# Nanobody edits against an Actinoplanes DUF1508 domain-containing protein

The target is a DUF1508 domain-containing protein from Actinoplanes.

Target sequence, possibly one domain of the protein: MSAARFRVLQLQPGRVYWRLLAINNRDLGRAATAFPDVRSCRAAVVWLQEHAAQLSVLTVRTGPTSWGWRIVADGPAVAVASRQYQRRIQAEQAAAIVLALIPGAEPLADDGVLAI

Starting nanobody, numbered sequentially along the chain: QVQLQESGGGLVQAGGSLRLSCAASGRPVSDLDMGWYRQAPGKEREFVATIFSFGTPVYADSVKGRFTISRDNAKNTVYLQMNSLKPEDTAVYYCAAFPSRRRGEYSPSRGNRYWGQGTQVTVSS

In silico complex, binder last:
Amino acid sequence: MSAARFRVLQLQPGRVYWRLLAINNRDLGRAATAFPDVRSCRAAVVWLQEHAAQLSVLTVRTGPTSWGWRIVADGPAVAVASRQYQRRIQAEQAAAIVLALIPGAEPLADDGVLAI
Amino acid sequence: QVQLQESGGGLVQAGGSLRLSCAASGRPVSDLDMGWYRQAPGKEREFVATIFSFGTPVYADSVKGRFTISRDNAKNTVYLQMNSLKPEDTAVYYCAAFPSRRRGEYSPSRGNRYWGQGTQVTVSS
């Protein structure tokens, strides 16, 4: 299976997110918080890749028939679902896939912001 | 091998402010993921805020917009500025440190956590 890849999403100056994309460009998940610049966002991705084995999953209800997920580092959330799921088990399975992909995913490039 | 000393707790009226400090020794705070946790009587300890080694803060939903975590690497100290305090914020506040994994070094969360002794924050109505 080809590795997923981290890519920058910046919709406003000073609010940078990473997102994790599957090989087919499906948006699998994203940063739980904004970063002030690409450098800090890249550092967060490095941290995430180095600590993936120490992270855990929480499923969260996002509506009457919808679920999301969070990946947490002993309290703080570091990643969140990019989409909603109809069943809790689907959100749980999606988060497990993301967690498994993180260590081997292509990191953010050193050269700054990539095109959306 | 990391020692943590909290200070700055006390009694304050609702709507007031307090600033907690956590002085660390043994390792630079820039090498640690550092955070604040709190425990009210009869409740489990809950997450409040973390500042990761890479400098990014993350907050519990219940404190976002009211609390700010910050770090002073020169003083090896982490701060929690608590504004717009509510009676529900009454708790013992603990500073915690987790060594960040760097250069291939593995640091499991269990067994390598360091905790301070806590500081009481009481918010009166």

All structures and binding effects here are predictions from scoring modelled interfaces, and none is a measurement.

## CDR1, CDR3 and the target's Trp47 helix

The first variant has threonine in place of the binder's Asp33, alanine in place of Ser100 and serine in place of Gly111. Asp33 packs against target Trp47 and hydrogen-bonds to it, Ser100 grazes target Trp47 and His51, and Gly111 has no consistent contact.

Predicted binding is stronger, and this becomes the working design. Thr33 keeps both Trp47 interactions, Ala100 brushes His51, and Ser111 has no regular partner. The pose shifts, bringing binder Tyr37 and Arg113 against target Asp74. Binder Phe52 and Phe98 loosen from target Ala73 and Asp74, respectively, and binder Asp61 loses its salt bridge to target Arg70. Threonine may suit the tryptophan ring by hydrogen-bonding without a charge, but no edit can be credited alone.

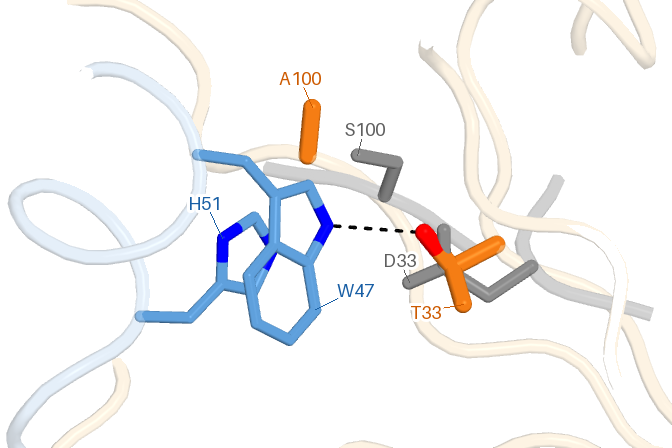
Threonine in place of Asp33 and alanine in place of Ser100 near target Trp47 and His51, with old side chains gray, new ones orange and target residues blue. In every panel, a dashed line is a polar contact in that particular model; the description keeps to bonds found in a majority of the models.

## CDR2 around target Pro76

Tyrosine goes in place of the binder's Val58, which rests against target Pro76. The predicted effect is strongly negative, so valine stays. No reliable pose emerges, but the space beside the proline may be too tight for an aromatic ring.

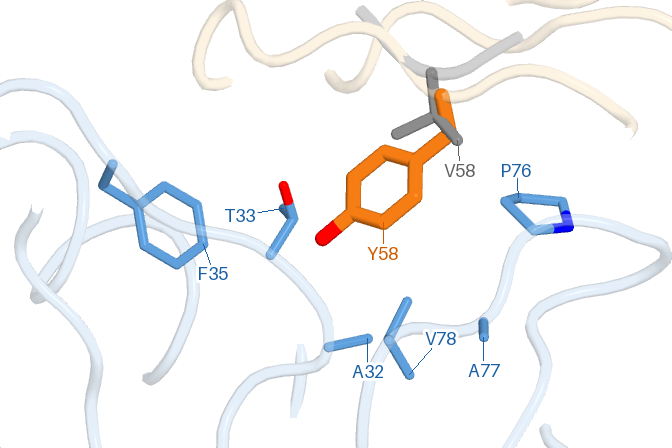
Tyrosine in place of Val58, with target residues including Phe35, Pro76 and Val78.

Another variant combines valine in place of Thr50, leucine in place of Phe52 and tryptophan in place of Thr56. Binder Thr50 touches target Pro76, Phe52 spans target Trp47, Pro76 and Val78, and Thr56 meets target Phe35.

It is far inferior by the score and is dropped. With no dependable model of the complex, the lost hydroxyl at 50, the lost ring at 52 and the added bulk at 56 are all possible causes.

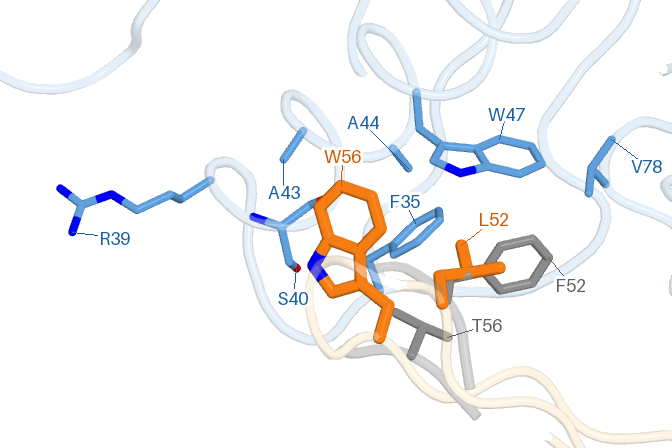
Tryptophan in place of Thr56 and leucine in place of Phe52, with target residues including Phe35, Trp47 and Val78.

## CDR1 and CDR3 around target Trp47, His51 and Asp74

Tyrosine in place of the binder's Arg113 changes a residue that lies against target Asp74 and forms a salt bridge with it. Predicted binding is weaker, and arginine is retained. Tyr113 still packs against Asp74, while binder Arg110 picks up packing and a salt bridge there. A positive charge at 113 seems to be worth more than this substitute pairing.

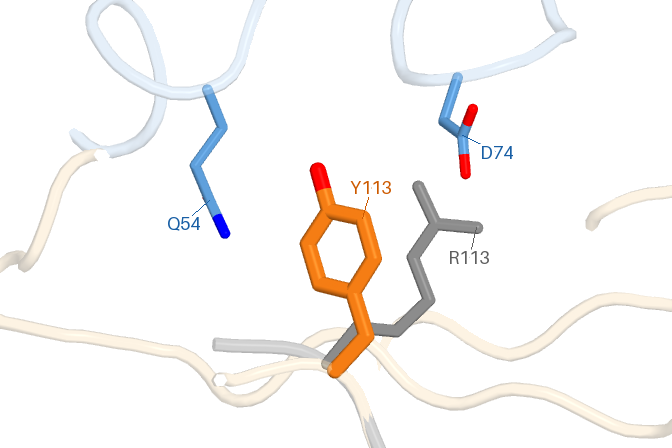
Tyrosine in place of Arg113, with target Gln54 and Asp74.

Next comes isoleucine in place of Thr33, the binder residue that touches and hydrogen-bonds to target Trp47. This is expected to be a much weaker binder, and it is set aside. Its pose is uncertain. Both side chains branch at the beta carbon, so the likely problem is isoleucine's missing hydroxyl, its larger size or both.

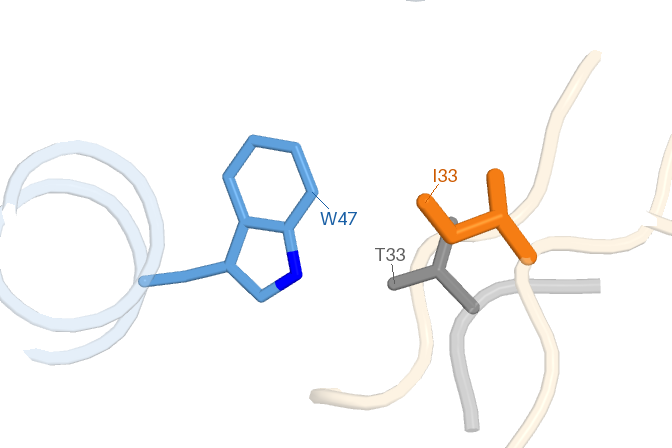
Isoleucine in place of Thr33, beside target Trp47.

Serine goes in place of the binder's Arg101, which in the working design only skims target Glu50. The predicted effect is negative, so Arg101 stays. Ser101 makes glancing contact with target Glu50 and His51, which does little to explain the result. Arginine may offer a longer-range attraction to the glutamate that serine cannot.

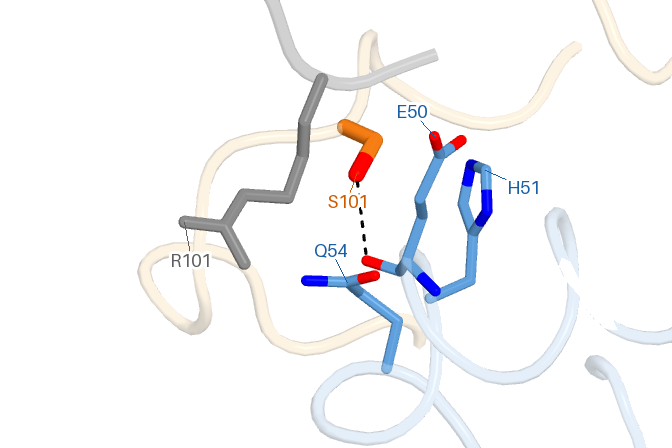
Serine in place of Arg101, with target Glu50, His51 and Gln54.

Leucine in place of the binder's Phe98 alters a side chain that only brushes target Ala73 and Asp74. The variant is superior by the score and becomes the working design. Leu98 packs against target His51 and Gln54, suggesting that the smaller, more flexible side chain settles against the helical surface more easily than the flat ring does.

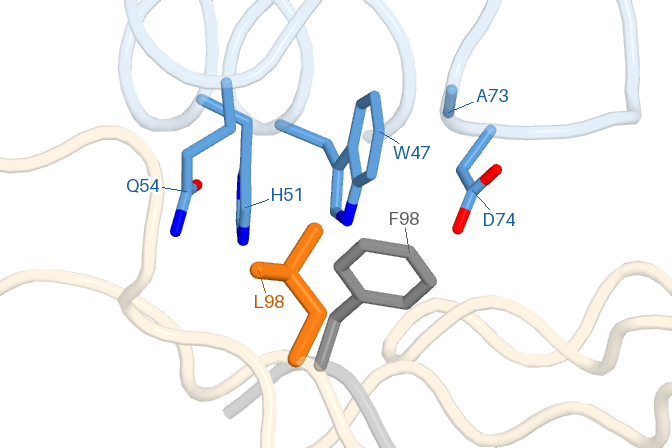
Leucine in place of Phe98, with target Trp47, His51, Gln54, Ala73 and Asp74.

## The binder's loops along the target's helical face

In CDR2, leucine goes in place of Phe54, which covers target Ala43, Ala44 and Trp47. Predicted binding is far weaker, and the edit is discarded. The variant cannot be placed reliably. The small alanines probably leave a shallow surface beside the tryptophan that a broad ring covers better than leucine can.

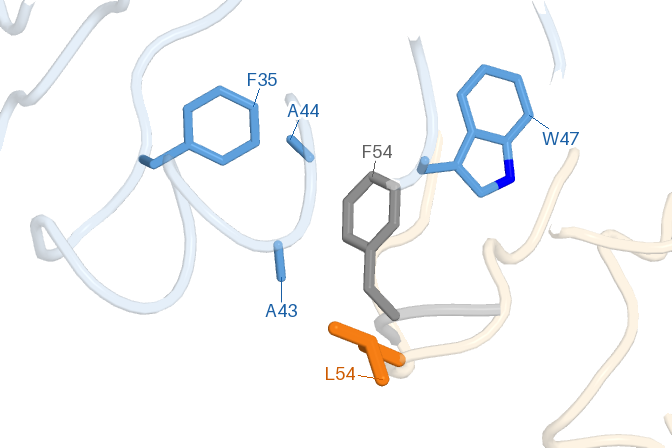
Leucine in place of Phe54, overlaid on the working design's pose, with target Phe35, Ala43, Ala44 and Trp47.

The next edit is valine in place of the binder's Pro99, whose backbone hydrogen-bonds to target His51. The predicted effect is positive, and Val99 joins the working design. Its backbone bonds to target Gln54 instead. Replacing proline frees a backbone NH and relaxes a conformational restriction, either of which could help CDR3 line up with the target.

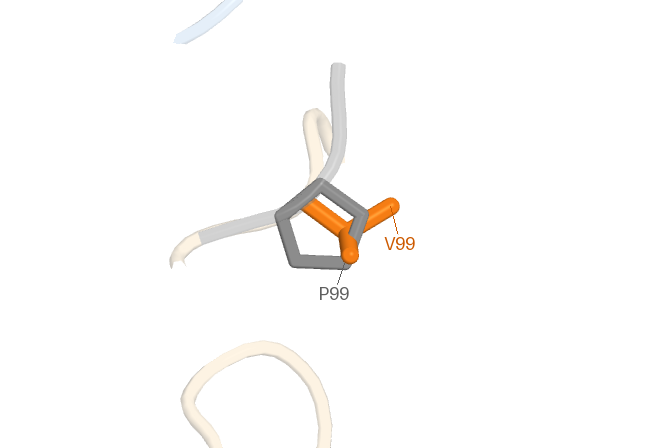
Valine in place of Pro99, with no target residue near enough to be drawn.

A combined variant has leucine in place of Ala100, leucine in place of Asn112 and asparagine in place of Arg113. In that order, these binder residues pack against target His51, graze target Gln54 and form the salt bridge to target Asp74.

By the score it is far inferior, and none of the edits is kept. Leu100 reaches target Trp47, His51 and Gln54, while Leu112 and Asn113 make no lasting contact. In the shifted pose, binder Thr56 meets target Phe35 and the backbone of binder Arg101 bonds to Gln54, but binder Thr33 loses both Trp47 interactions and binder Tyr37 stops packing against Asp74. The gains apparently cannot offset these losses and the missing salt bridge, though each edit's share is unknown.

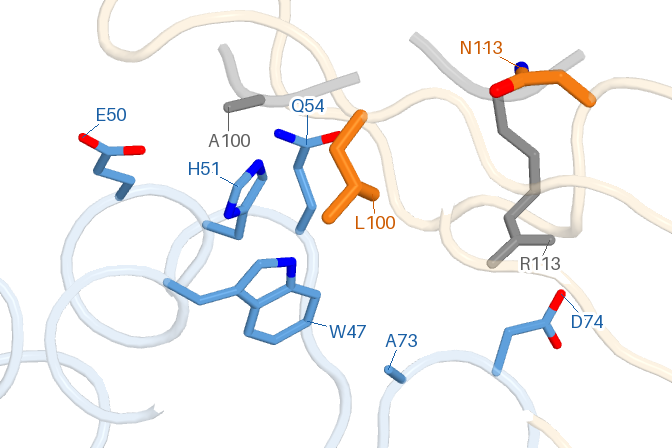
Leucine in place of Ala100 and asparagine in place of Arg113, with target residues including Trp47, His51, Gln54 and Asp74.

Phenylalanine in place of Ser53 comes together with threonine in place of Ala100 and histidine in place of Arg101. Binder Ser53 brushes target Trp47, Ala100 sits against target His51, and Arg101 lightly touches target Glu50, Ala53 and Gln54.

Predicted binding is much weaker, leaving the working design unchanged. No trustworthy pose is available to explain it. Crowding at 53 or 100 could contribute, as could the reduced positive charge at 101.

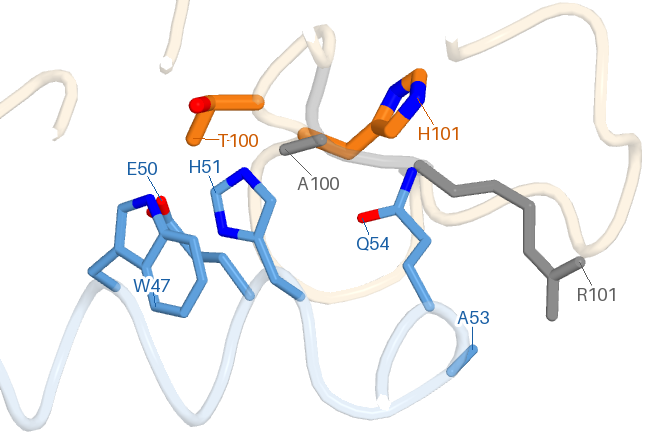
Threonine in place of Ala100 and histidine in place of Arg101, overlaid on the working design's pose, with target residues including Glu50, His51 and Gln54.

Valine in place of the binder's Met34 edits a CDR1 residue with no regular target contact. The variant is expected to be a stronger binder and is carried forward. Val34 has no regular contact either, so the interface offers no direct explanation. This position usually points into a nanobody's core, and valine might adjust how the neighboring Thr33 is presented.

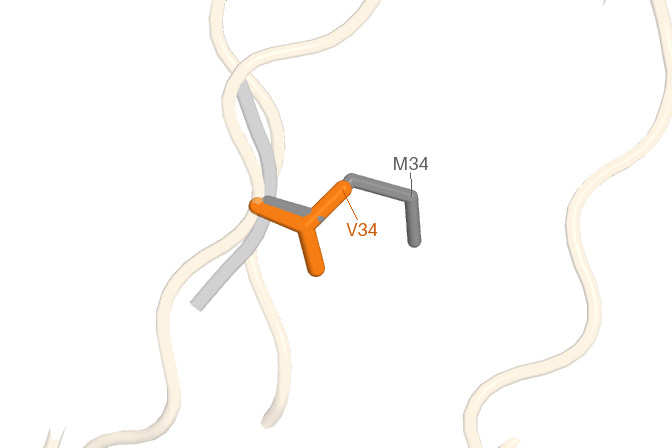
Valine in place of Met34, with no target residue close enough to show.

Valine then goes in place of the binder's Ala100, whose backbone now hydrogen-bonds to target His51. The predicted effect is large and negative, so alanine remains. Val100 packs against His51 without that bond. Binder Phe54 also loses a contact it has gained with target Phe35, and binder Arg113 loses a hydrogen bond to the backbone of target Gln54. A bigger side chain probably holds the loop away from the helix, which would also fit the combined variants carrying leucine or threonine here.

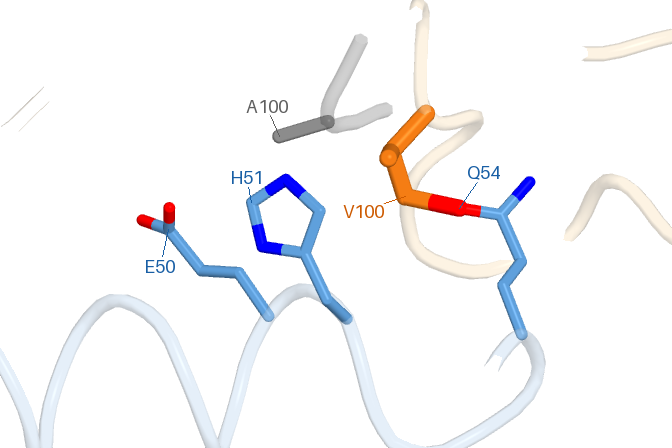
Valine in place of Ala100, with target Glu50, His51 and Gln54.

## The CDRs around target Trp47 and the Asp74 loop

Valine in place of the binder's Phe54 replaces the ring lying across target Phe35, Ala43, Ala44 and Trp47. This variant is far inferior by the score and is not kept. As with leucine, there is no convincing pose. Hydrophobicity alone seems insufficient here, since neither aliphatic side chain matches the ring's reach and flat surface.

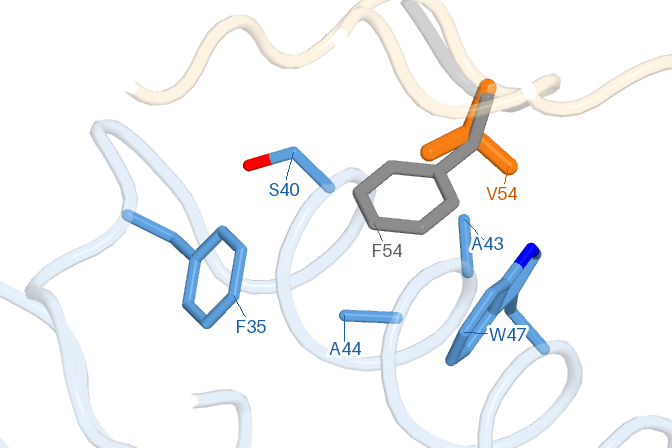
Valine in place of Phe54, overlaid on the working design's pose, with target Phe35, Ser40, Ala43, Ala44 and Trp47.

Isoleucine goes in place of the binder's Phe52, which contacts target Trp47, Pro76 and Val78. A much weaker binder is expected, and Phe52 stays. The binding geometry is unresolved. Aromatic rings pack well against both tryptophan and proline, and isoleucine may be unable to bridge the two.

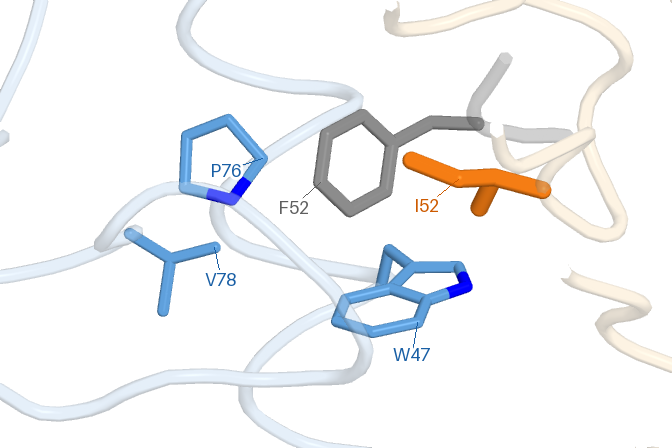
Isoleucine in place of Phe52, with target Trp47, Pro76 and Val78.

A CDR3 variant carries tyrosine in place of Val99, proline in place of Asn112 and methionine in place of Arg113. The Val99 backbone bonds to target Gln54, which Asn112 just touches. Arg113 hydrogen-bonds to the Gln54 backbone and holds target Asp74 through packing and a salt bridge.

The predicted effect is strongly negative, and the variant is dropped. It has no well-defined pose. Methionine cannot reproduce arginine's polar interactions, but the bulky tyrosine or the rigid proline might also distort the loop.

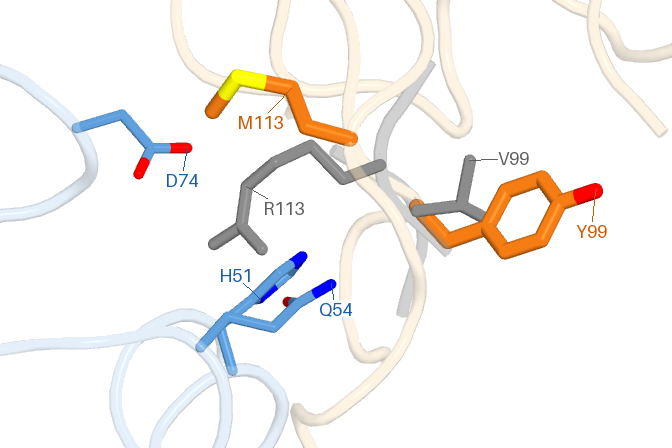
Methionine in place of Arg113 and tyrosine in place of Val99, overlaid on the working design's pose, with target His51, Gln54 and Asp74.

Leucine in place of the binder's Phe52 now appears alone, at the contact with target Trp47, Pro76 and Val78. Predicted binding is far weaker, so phenylalanine is retained. The pose is again uncertain. Since leucine and isoleucine fare alike, the missing ring is a likelier cause than the branching pattern. This edit might also have been enough to account for the earlier combined CDR2 result.

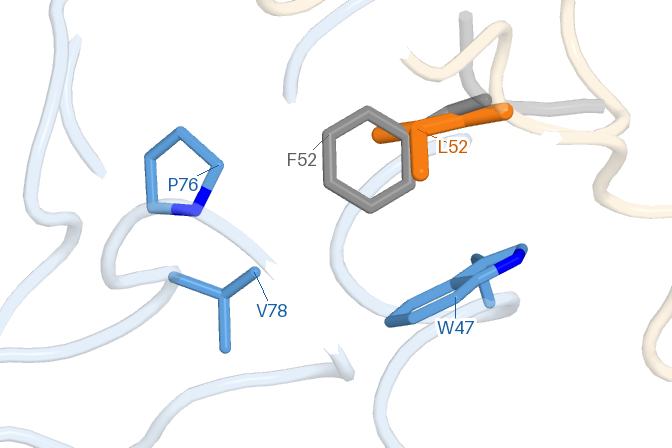
Leucine in place of Phe52, with target Trp47, Pro76 and Val78.

Leucine goes in place of the binder's Thr33, which still rests against target Trp47 and hydrogen-bonds to it. The variant is far inferior by the score and is set aside. It gives no reliable pose, echoing isoleucine and suggesting that this site needs a compact side chain able to hydrogen-bond.

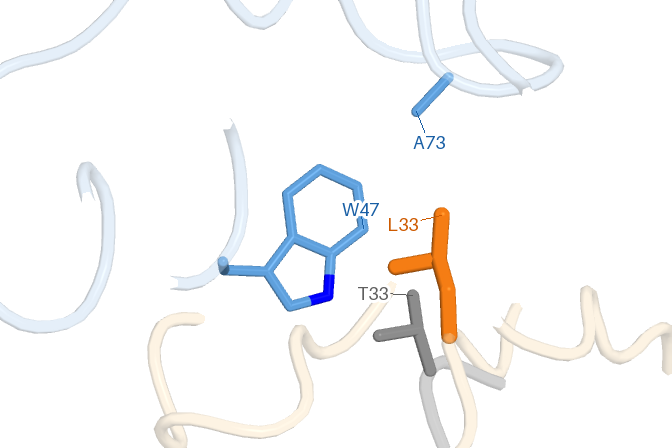
Leucine in place of Thr33, with target Trp47 and Ala73.

## The whole interface

The best design overall is: QVQLQESGGGLVQAGGSLRLSCAASGRPVSDLTVGWYRQAPGKEREFVATIFSFGTPVYADSVKGRFTISRDNAKNTVYLQMNSLKPEDTAVYYCAALVARRRGEYSPSRSNRYWGQGTQVTVSS

It has threonine in place of Asp33, valine in place of Met34, leucine in place of Phe98, valine in place of Pro99, alanine in place of Ser100 and serine in place of Gly111. Its predicted binding is far stronger than the starting nanobody's, and its interface is modelled with confidence.

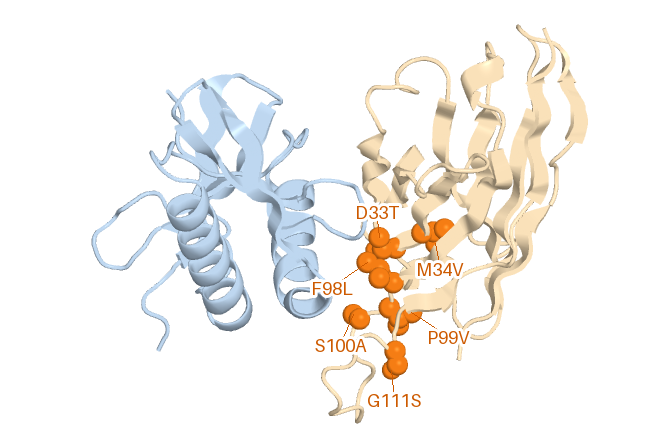
The final complex, with the target pale blue, the binder pale orange and side chains that differ from the start as orange spheres.

The predictions favor a binder that surrounds target Trp47 with phenylalanines at 52 and 54 and a small hydrogen-bonding residue, here threonine, at 33. Binder Phe47, Thr50 and Val58 cover target Pro76. At target Asp74, the favored arrangement is a salt bridge from binder Arg113, alongside binder Tyr37 bonding to the aspartate's backbone.

Along target Glu50, His51 and Gln54, the predictions favor leucine at binder position 98, valine at 99, a small alanine at 100 and arginine at 101, with 99 and 100 hydrogen-bonding through their backbones. Valine at 34 appears to help indirectly. The edits to avoid, by these predictions, are aliphatic replacements at 52 or 54, larger nonpolar residues at 33, tyrosine at 58, added bulk at 100 and removal of the arginine at 101 or 113.